Biochemist: The target is a DUF1904 domain-containing protein from Shewanella: MPHIRVSGIPEAAVATLSIDLLKALADICQAKPESFILDWINSNSYRDGDQIKDIAQVEVLWFPKDPETHHRAQTVIREALLKVYPGLKHVIVMFRELEPSTYYKDGQHY

The starting antibody Fv is: VH: QVQLQESGPGLVKPSQTLSLTCTVSGYLNVNLGMWNWIRQHPGKGLEWIGYINQNGATNYNPSLKSRVTISRDTSKNQFSLKLSSVTAADTAVYYCARFAITSSYWGQGTLVTVSS VL: DVVMTQSPLSLPVTLGQPASISCRSSQSMLDDYGNSVLEWFQQRPGQSPRLLIYGRYYRASGVPDRFSGSGSGTDFTLKISRVEAEDVGVYYCYQMREFLTTFGQGTKLEIK

This is the structural model for those sequences.
Amino acid sequence: MPHIRVSGIPEAAVATLSIDLLKALADICQAKPESFILDWINSNSYRDGDQIKDIAQVEVLWFPKDPETHHRAQTVIREALLKVYPGLKHVIVMFRELEPSTYYKDGQHY
Amino acid sequence: QVQLQESGPGLVKPSQTLSLTCTVSGYLNVNLGMWNWIRQHPGKGLEWIGYINQNGATNYNPSLKSRVTISRDTSKNQFSLKLSSVTAADTAVYYCARFAITSSYWGQGTLVTVSS
Amino acid sequence: DVVMTQSPLSLPVTLGQPASISCRSSQSMLDDYGNSVLEWFQQRPGQSPRLLIYGRYYRASGVPDRFSGSGSGTDFTLKISRVEAEDVGVYYCYQMREFLTTFGQGTKLEIK
Repeated sequence: MPHIRVSGIPEAAVATLSIDLLKALADICQAKPESFILDWINSNSYRDGDQIKDIAQVEVLWFPKDPETHHRAQTVIREALLKVYPGLKHVIVMFRELEPSTYYKDGQHY
Repeated sequence: QVQLQESGPGLVKPSQTLSLTCTVSGYLNVNLGMWNWIRQHPGKGLEWIGYINQNGATNYNPSLKSRVTISRDTSKNQFSLKLSSVTAADTAVYYCARFAITSSYWGQGTLVTVSS
Repeated sequence: DVVMTQSPLSLPVTLGQPASISCRSSQSMLDDYGNSVLEWFQQRPGQSPRLLIYGRYYRASGVPDRFSGSGSGTDFTLKISRVEAEDVGVYYCYQMREFLTTFGQGTKLEIK
């Protein structure tokens, strides 16, 4: 079950992302949209004492994917973020690989 | 299913304000996403007019910016275009549109003629 | 201040043959992954436009696999591997960068 964690943009923008983003990612992965979880992460980022307001960070936790799937997913994520918050100078997408045998849902692992 | 429908006068006199409304039906709410107005002059290509986003912020085509206002009414699930001081050069088919990620939703377009 | 320039503006094609449409942005992207949205739209005669290609490369929902997109930097290409009669219409490239959205002039595809 993929987990998408977004920080650096307002909650309303992340709620807007949920309308189309999970469906687009599910199509890429040949999965169902209900297999995806989208979280807004409330955080403040700083550089040299100033708050950063133009960088979005996206952490994607999912099972192993090939490089083409990573590229397509980050393209979809980046464009979706720019469409809901166009003032971004940078969109950072990080993929973290989950091990199926250590991922439990309702007491059972994959 | 999401549908967009433009409404407003088909004929506007020069120097008046062109006023159009896009009614959104289906599961989407106008306070979510980016909502665009685009026009197409007779026999010509598409020209982006502007959008209103989920925060109520607006951005307009610089060539039209001084004459354009885009607003929304969440209670009616509508967003609107006002273009002031129109001339015959503003005669076009006007579209409302929402650009999703892997699809787009467009109204049918409405012809607005600016003529005395 | 971005201008999207399409070439050719008129494209007569024999049915079943490939077609290629170019789009050039007046503003260079920062890198291949850029801070911009780049898409292609199709407008069939008498219809509203529809999204054809998103993310430079990827077909929108319901778009046949004969359509493909490519490009980087300032130069982008839409290709149709085998033109069918239903492909008649005008094709627009589209860029959203920062706060501005721009369409190309359009390329009219016709069957000759």

Where do they meet?

Structural biologist: Along target helices around Thr16–Asp20 and His71–Val84, and the loop at Pro86–Lys89. Numbering is sequential along each chain; binder positions carry VH or VL, and unlabelled residues are the target's. All structures and binding effects here are computed and would need confirming by experiment.

Biochemist: What happens to binding with VH Y27W, G33A and A100Q plus VL S36T? VH Tyr27 grazes Ile19 and Lys23, and VH Gly33 grazes Thr16. The backbones of VH Ala100 and VL Ser36 hydrogen-bond to Lys83 and Arg78, respectively.

Structural biologist: Predicted binding stays about level, so we keep the start. The glutamine adds a hydrogen bond to Asp20, but VH Arg98 loses its salt bridge there and the Arg78 bond goes. Gains and losses may cancel.

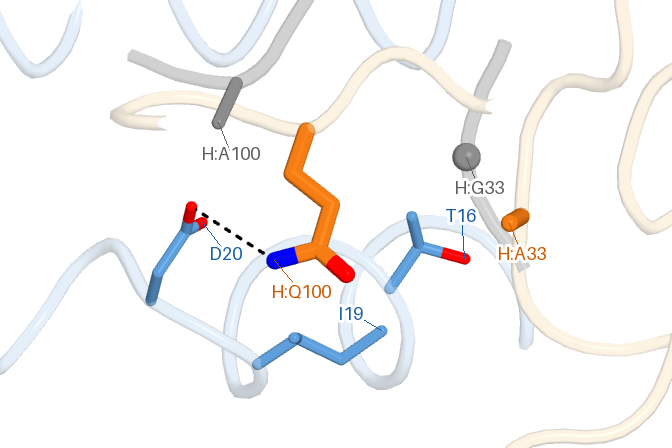
VH A100Q and G33A near Thr16, Ile19 and Asp20, with old side chains gray, new ones orange and target residues blue. Each close-up shows one of several predicted models, with close polar atoms joined by dashes; some don't hold up in repeat predictions, and the text doesn't count them.

Biochemist: Would VH L32I, N55R, F99L and I101N be a step backward? VH Leu32 rests on Ile19, VH Asn55 and Phe99 skim Ala12 and Lys83, and CDR-H3's VH Ile101 contacts Asp20, Leu21, Val76 and Ala80.

Structural biologist: Yes, predicted binding worsens sharply, and no reliable pose emerges. Putting asparagine on that largely hydrophobic patch is one suspect.

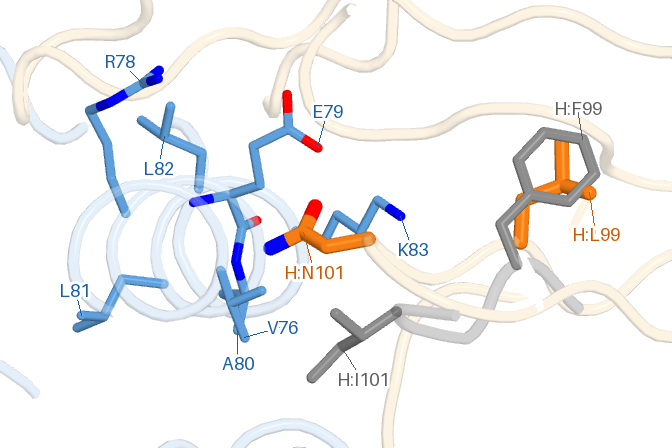
VH I101N and F99L laid onto the earlier pose, beside Val76 and Arg78–Lys83.

Biochemist: What's VL G55N likely to do? That CDR-L2 glycine's backbone hydrogen-bonds to Glu79.

Structural biologist: It is expected to diminish binding greatly. The complex cannot be placed with confidence. Perhaps a side chain won't fit, or the loop needs glycine's backbone freedom.

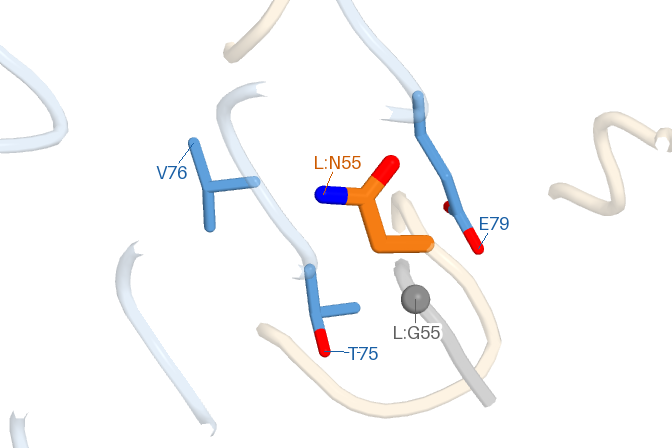
VL G55N near Thr75, Val76 and Glu79.

Biochemist: How does binding respond to VL N35L and Y58I? VL Asn35 hydrogen-bonds to Lys89's backbone; VL Tyr58 bonds to His71 and lies against Arg72 and Thr75.

Structural biologist: It is predicted to improve, making this the current lead. The leucine only brushes Leu82, Lys89 and His90, while the isoleucine meets Ile28. New backbone hydrogen bonds from VH Gly33 to Thr16 and VH Ile101 to Asp20 may help, but neither substitution can be credited individually.

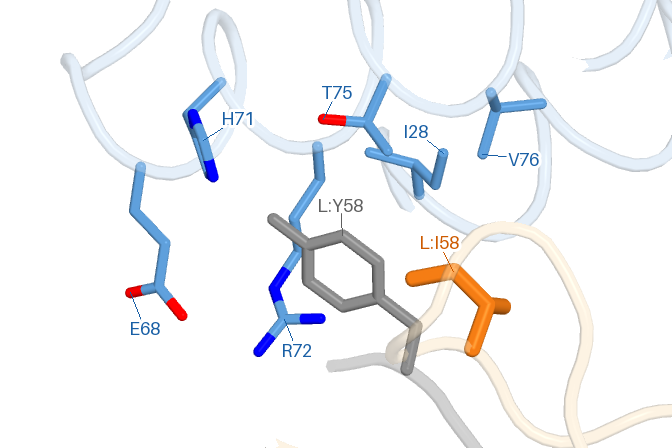
VL Y58I among Ile28, Glu68, His71, Arg72, Thr75 and Val76.

Biochemist: Is VH A100Q with VL Y57D, M96V and E98F a setback? VH Ala100 bonds to Lys83, and VL Met96 presses on Lys83 and Pro86. VL Tyr57 skims His71, Arg72 and Thr75, and VL Glu98 skims Pro86.

Structural biologist: Yes, modelled binding worsens. The pose shifts, and although the glutamine bonds to Thr16 and Asp20, VL Val96 and Phe98 make no lasting contact. Valine may lack methionine's reach.

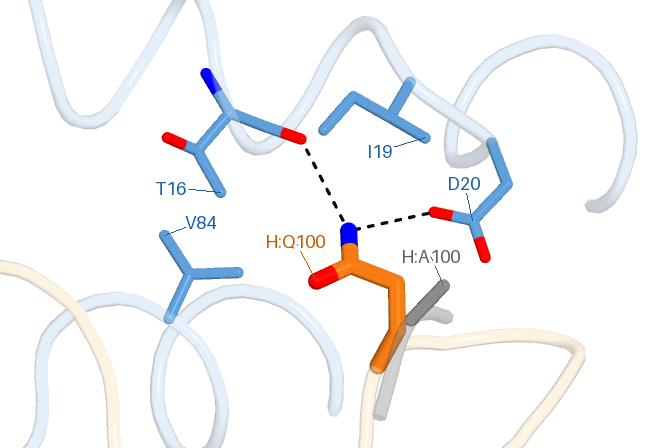
VH A100Q with Thr16, Ile19, Asp20 and Val84.

Biochemist: What should VH L32H and VL Y57S do? The leucine now sits on Ala15, and the tyrosine lightly touches His71, Arg72 and Thr75.

Structural biologist: They are expected to diminish binding. The histidine rests on Ile19, the serine loses touch, and VH Gln54 leaves Ala13. Reduced packing could be responsible.

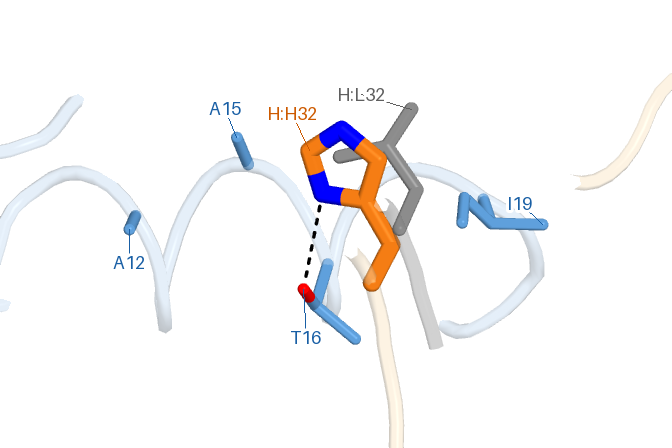
VH L32H near Ala12, Ala15, Thr16 and Ile19.

Biochemist: What happens with VH I101V alone? The isoleucine contacts Asp20, Leu21 and Ala80, with a backbone bond to Asp20.

Structural biologist: Computed binding improves, and this becomes the current lead. Valine nestles against Leu17, Leu21 and Ala80, its backbone bonding to both Asp20 and Lys83. A smaller, still hydrophobic side chain may let the loop settle between the helices.

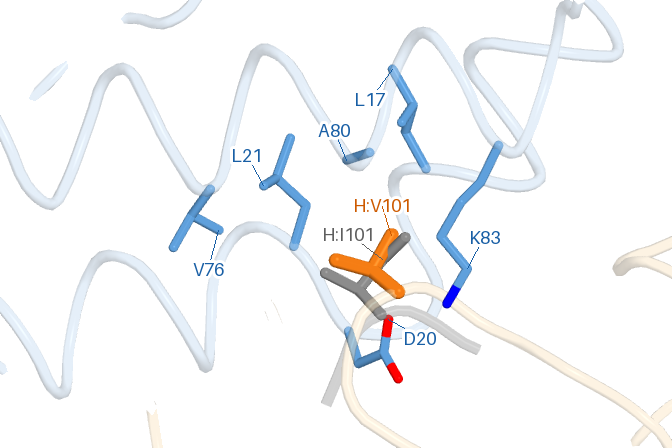
VH I101V among Leu17, Asp20, Leu21, Val76, Ala80 and Lys83.

Biochemist: Would VH M34E and Y51L be a step backward? The methionine covers Lys83 and Val84; the tyrosine grazes Pro86.

Structural biologist: Yes, predicted binding worsens markedly. The pose moves and neither replacement holds a contact. Glutamate forms no salt bridge with Lys83, so the site may prefer nonpolar packing, though the tyrosine's loss could also matter.

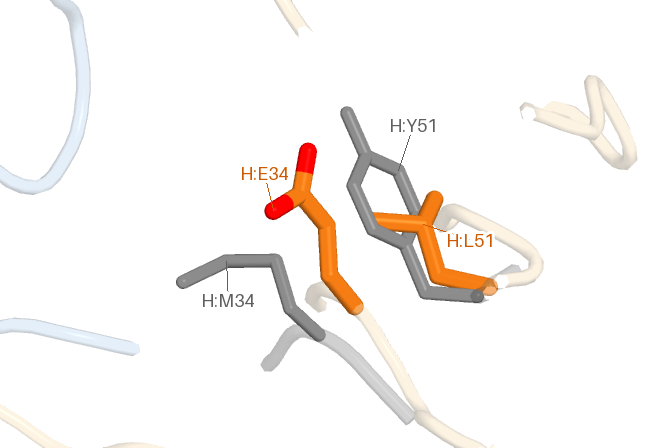
VH M34E and Y51L, with the old binder laid onto the new pose and no target residue close enough to draw.

Biochemist: What are VL G34P and F99Y likely to do? The glycine's backbone bonds to Arg78, and CDR-L3's VL Phe99 lies over Pro86 and Gly87.

Structural biologist: They are predicted to weaken binding. Proline keeps the Arg78 bond, and tyrosine adds hydrogen bonds to the Gly87 and Leu88 backbone. However, VH loses contacts with Ala15, Thr16 and Val84, so local gains may cost fit elsewhere.

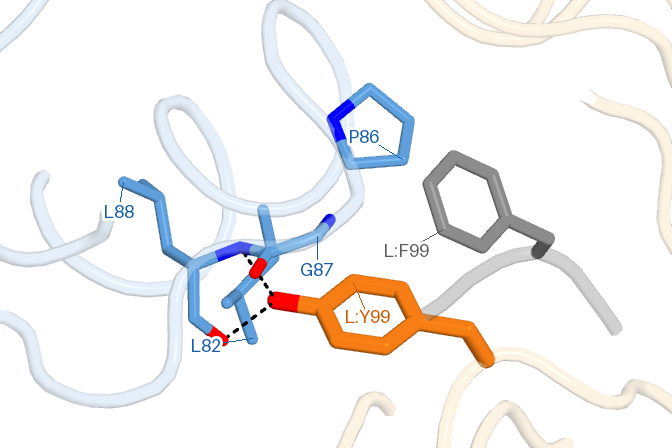
VL F99Y beside Leu82, Pro86, Gly87 and Leu88.

Biochemist: What happens with VL I58Y and E98G? The isoleucine now touches Val76, and the glutamate skims Pro86 and Gly87.

Structural biologist: Modelled binding improves, so both enter the current lead. The restored tyrosine spans Arg72 and Val76, while glycine remains peripheral. The ring may cover this helix better, suggesting that the earlier gain need not have come from isoleucine.

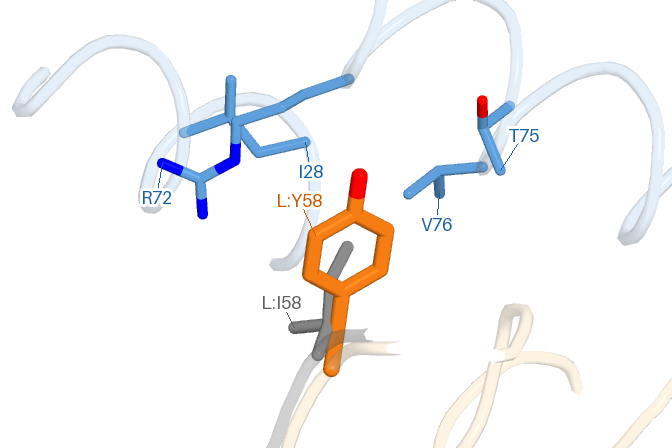
VL I58Y near Ile28, Arg72, Thr75 and Val76.

Biochemist: Would VH T102A with VL R56I, Y57S and F99Y set us back? VH Thr102 hydrogen-bonds to Asp20 and VL Arg56 forms a salt bridge with Glu79. VL Tyr57 rests on Thr75, and VL Phe99 on Pro86 and Gly87.

Structural biologist: Yes, computed binding worsens. The new tyrosine keeps that packing, but alanine only brushes Ala24, and isoleucine and serine disengage. Losing polar partners for Asp20 and Glu79 plausibly hurts, even though VH Arg98 regains Asp20.

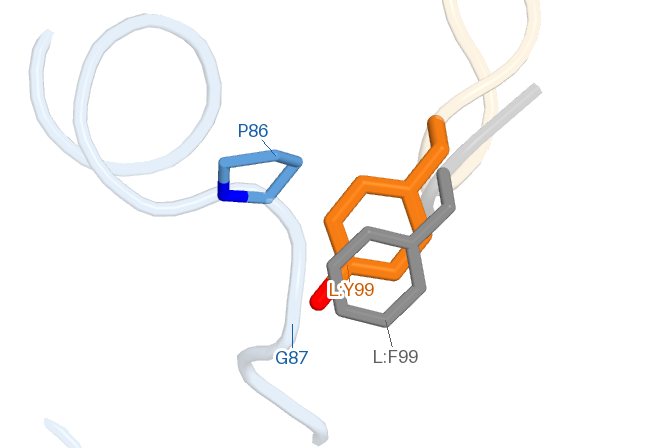
VL F99Y against Pro86 and Gly87.

Biochemist: What's the likely effect of VH L32H with VL F99D? The leucine contacts Ala15, Thr16 and Ile19; the phenylalanine covers Pro86 and Gly87.

Structural biologist: Binding is predicted to be much weaker. Histidine only skims those helix residues and aspartate loses the loop. A small, charged side chain is presumably a poor substitute for a ring against proline.

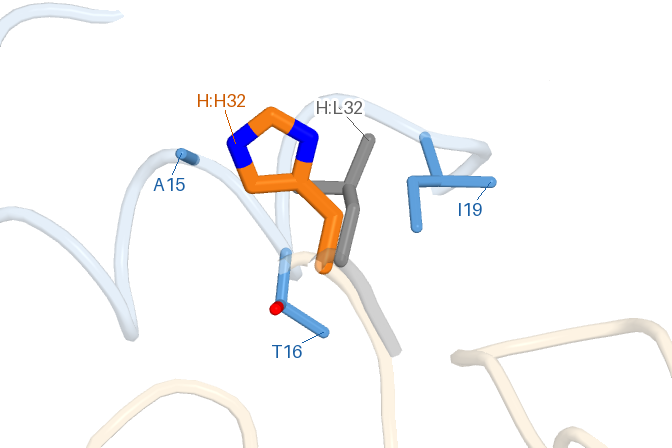
VH L32H beside Ala15, Thr16 and Ile19.

Biochemist: What happens with VH L32H and N53L plus VL Y33D and V37I? VH Leu32 has those same contacts, and VH Asn53 grazes Val84. VL Tyr33 has no steady partner, while CDR-L1's VL Val37 sits on Glu79, Leu82 and Lys83.

Structural biologist: Binding is expected to improve, and all four join the current lead. Histidine keeps the packing and hydrogen-bonds to Thr16, leucine reaches Pro86, isoleucine retains valine's partners, and aspartate stays unengaged. Added hydrophobic coverage may help. Histidine also appears in variants predicted to bind less well, so its own contribution is unclear.

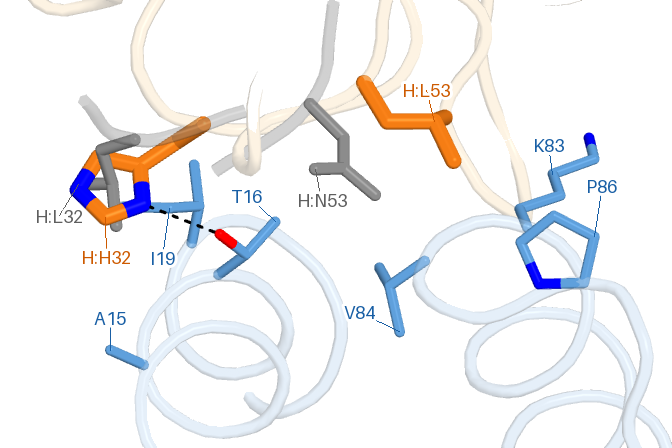
VH L32H and N53L with Ala15, Thr16, Ile19, Lys83, Val84 and Pro86.

Biochemist: Would VL I37N be a step backward? That isoleucine lies against Glu79, Leu82 and Lys83.

Structural biologist: Yes, predicted binding worsens greatly. Asparagine retains only Glu79. Despite the flanking charges, this spot seems to need a nonpolar partner for Leu82 and Lys83's hydrocarbon stem.

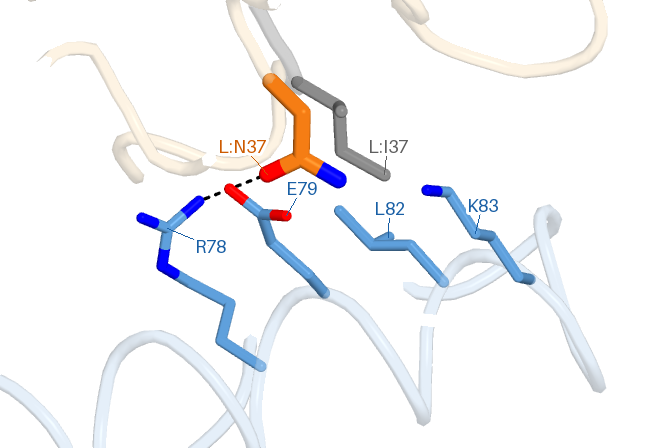
VL I37N near Arg78, Glu79, Leu82 and Lys83.

Biochemist: What are VH H32D and VL Y58R likely to do? The histidine contacts Ala15, Thr16 and Ile19, bonding to Thr16. The tyrosine bonds to His71 and rests on Arg72 and Thr75.

Structural biologist: They are expected to diminish binding severely. Aspartate keeps only Ile19, arginine moves to Ile28, and VH Arg98's salt bridge disappears. Both lose packing, and repulsion from Arg72 may add to the cost.

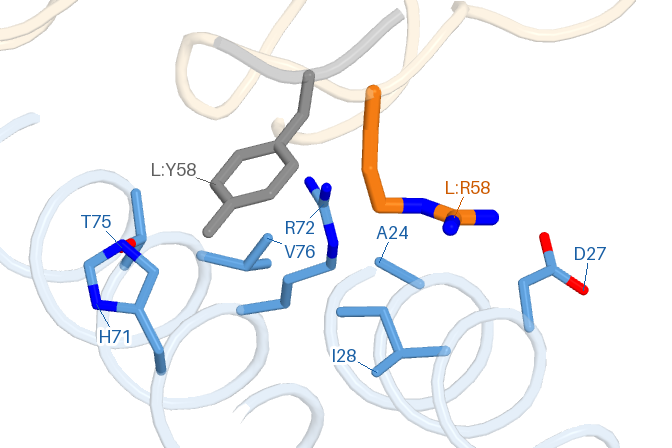
VL Y58R among Ala24, Asp27, Ile28, His71, Arg72, Thr75 and Val76.

Biochemist: Which design comes out best?

Structural biologist: The one carrying VH L32H, N53L and I101V with VL Y33D, N35L, V37I and E98G. It has a confidently modelled interface and is predicted to bind far better than the start: VH: QVQLQESGPGLVKPSQTLSLTCTVSGYLNVNHGMWNWIRQHPGKGLEWIGYILQNGATNYNPSLKSRVTISRDTSKNQFSLKLSSVTAADTAVYYCARFAVTSSYWGQGTLVTVSS VL: DVVMTQSPLSLPVTLGQPASISCRSSQSMLDDDGLSILEWFQQRPGQSPRLLIYGRYYRASGVPDRFSGSGSGTDFTLKISRVEAEDVGVYYCYQMRGFLTTFGQGTKLEIK

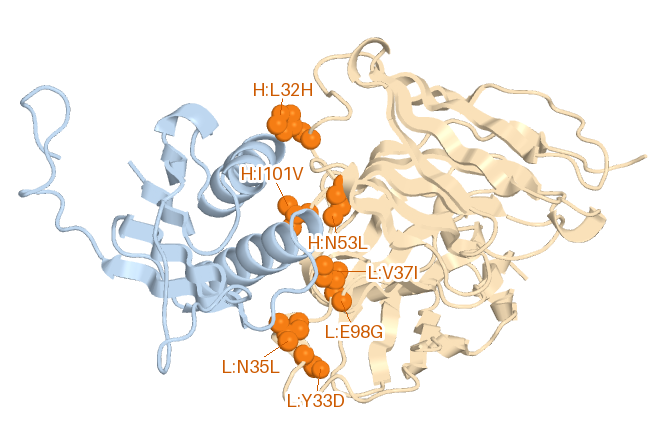
The final complex, with the target pale blue, the binder pale orange and side chains that differ from the start as orange spheres.

Biochemist: So what does this target want?

Structural biologist: The predictions favor a compact hydrophobic residue at VH 101 beside Ala80, a branched nonpolar one at VL 37 over Leu82 and Lys83, and glycine at VL 55. Single substitutions support those choices.

Grouped substitutions point, less firmly, to methionines at VH 34 and VL 96 against Lys83, VL Phe99 and VH Leu53 on Pro86, VL Tyr58 along His71–Thr75, and histidine or leucine at VH 32. In the final model, VH Arg98 pairs with Asp20 and VL Glu39 with Lys83.

The predictions disfavor replacing those packing residues with acidic or small polar ones, or gaining hydrogen bonds at the expense of fit elsewhere.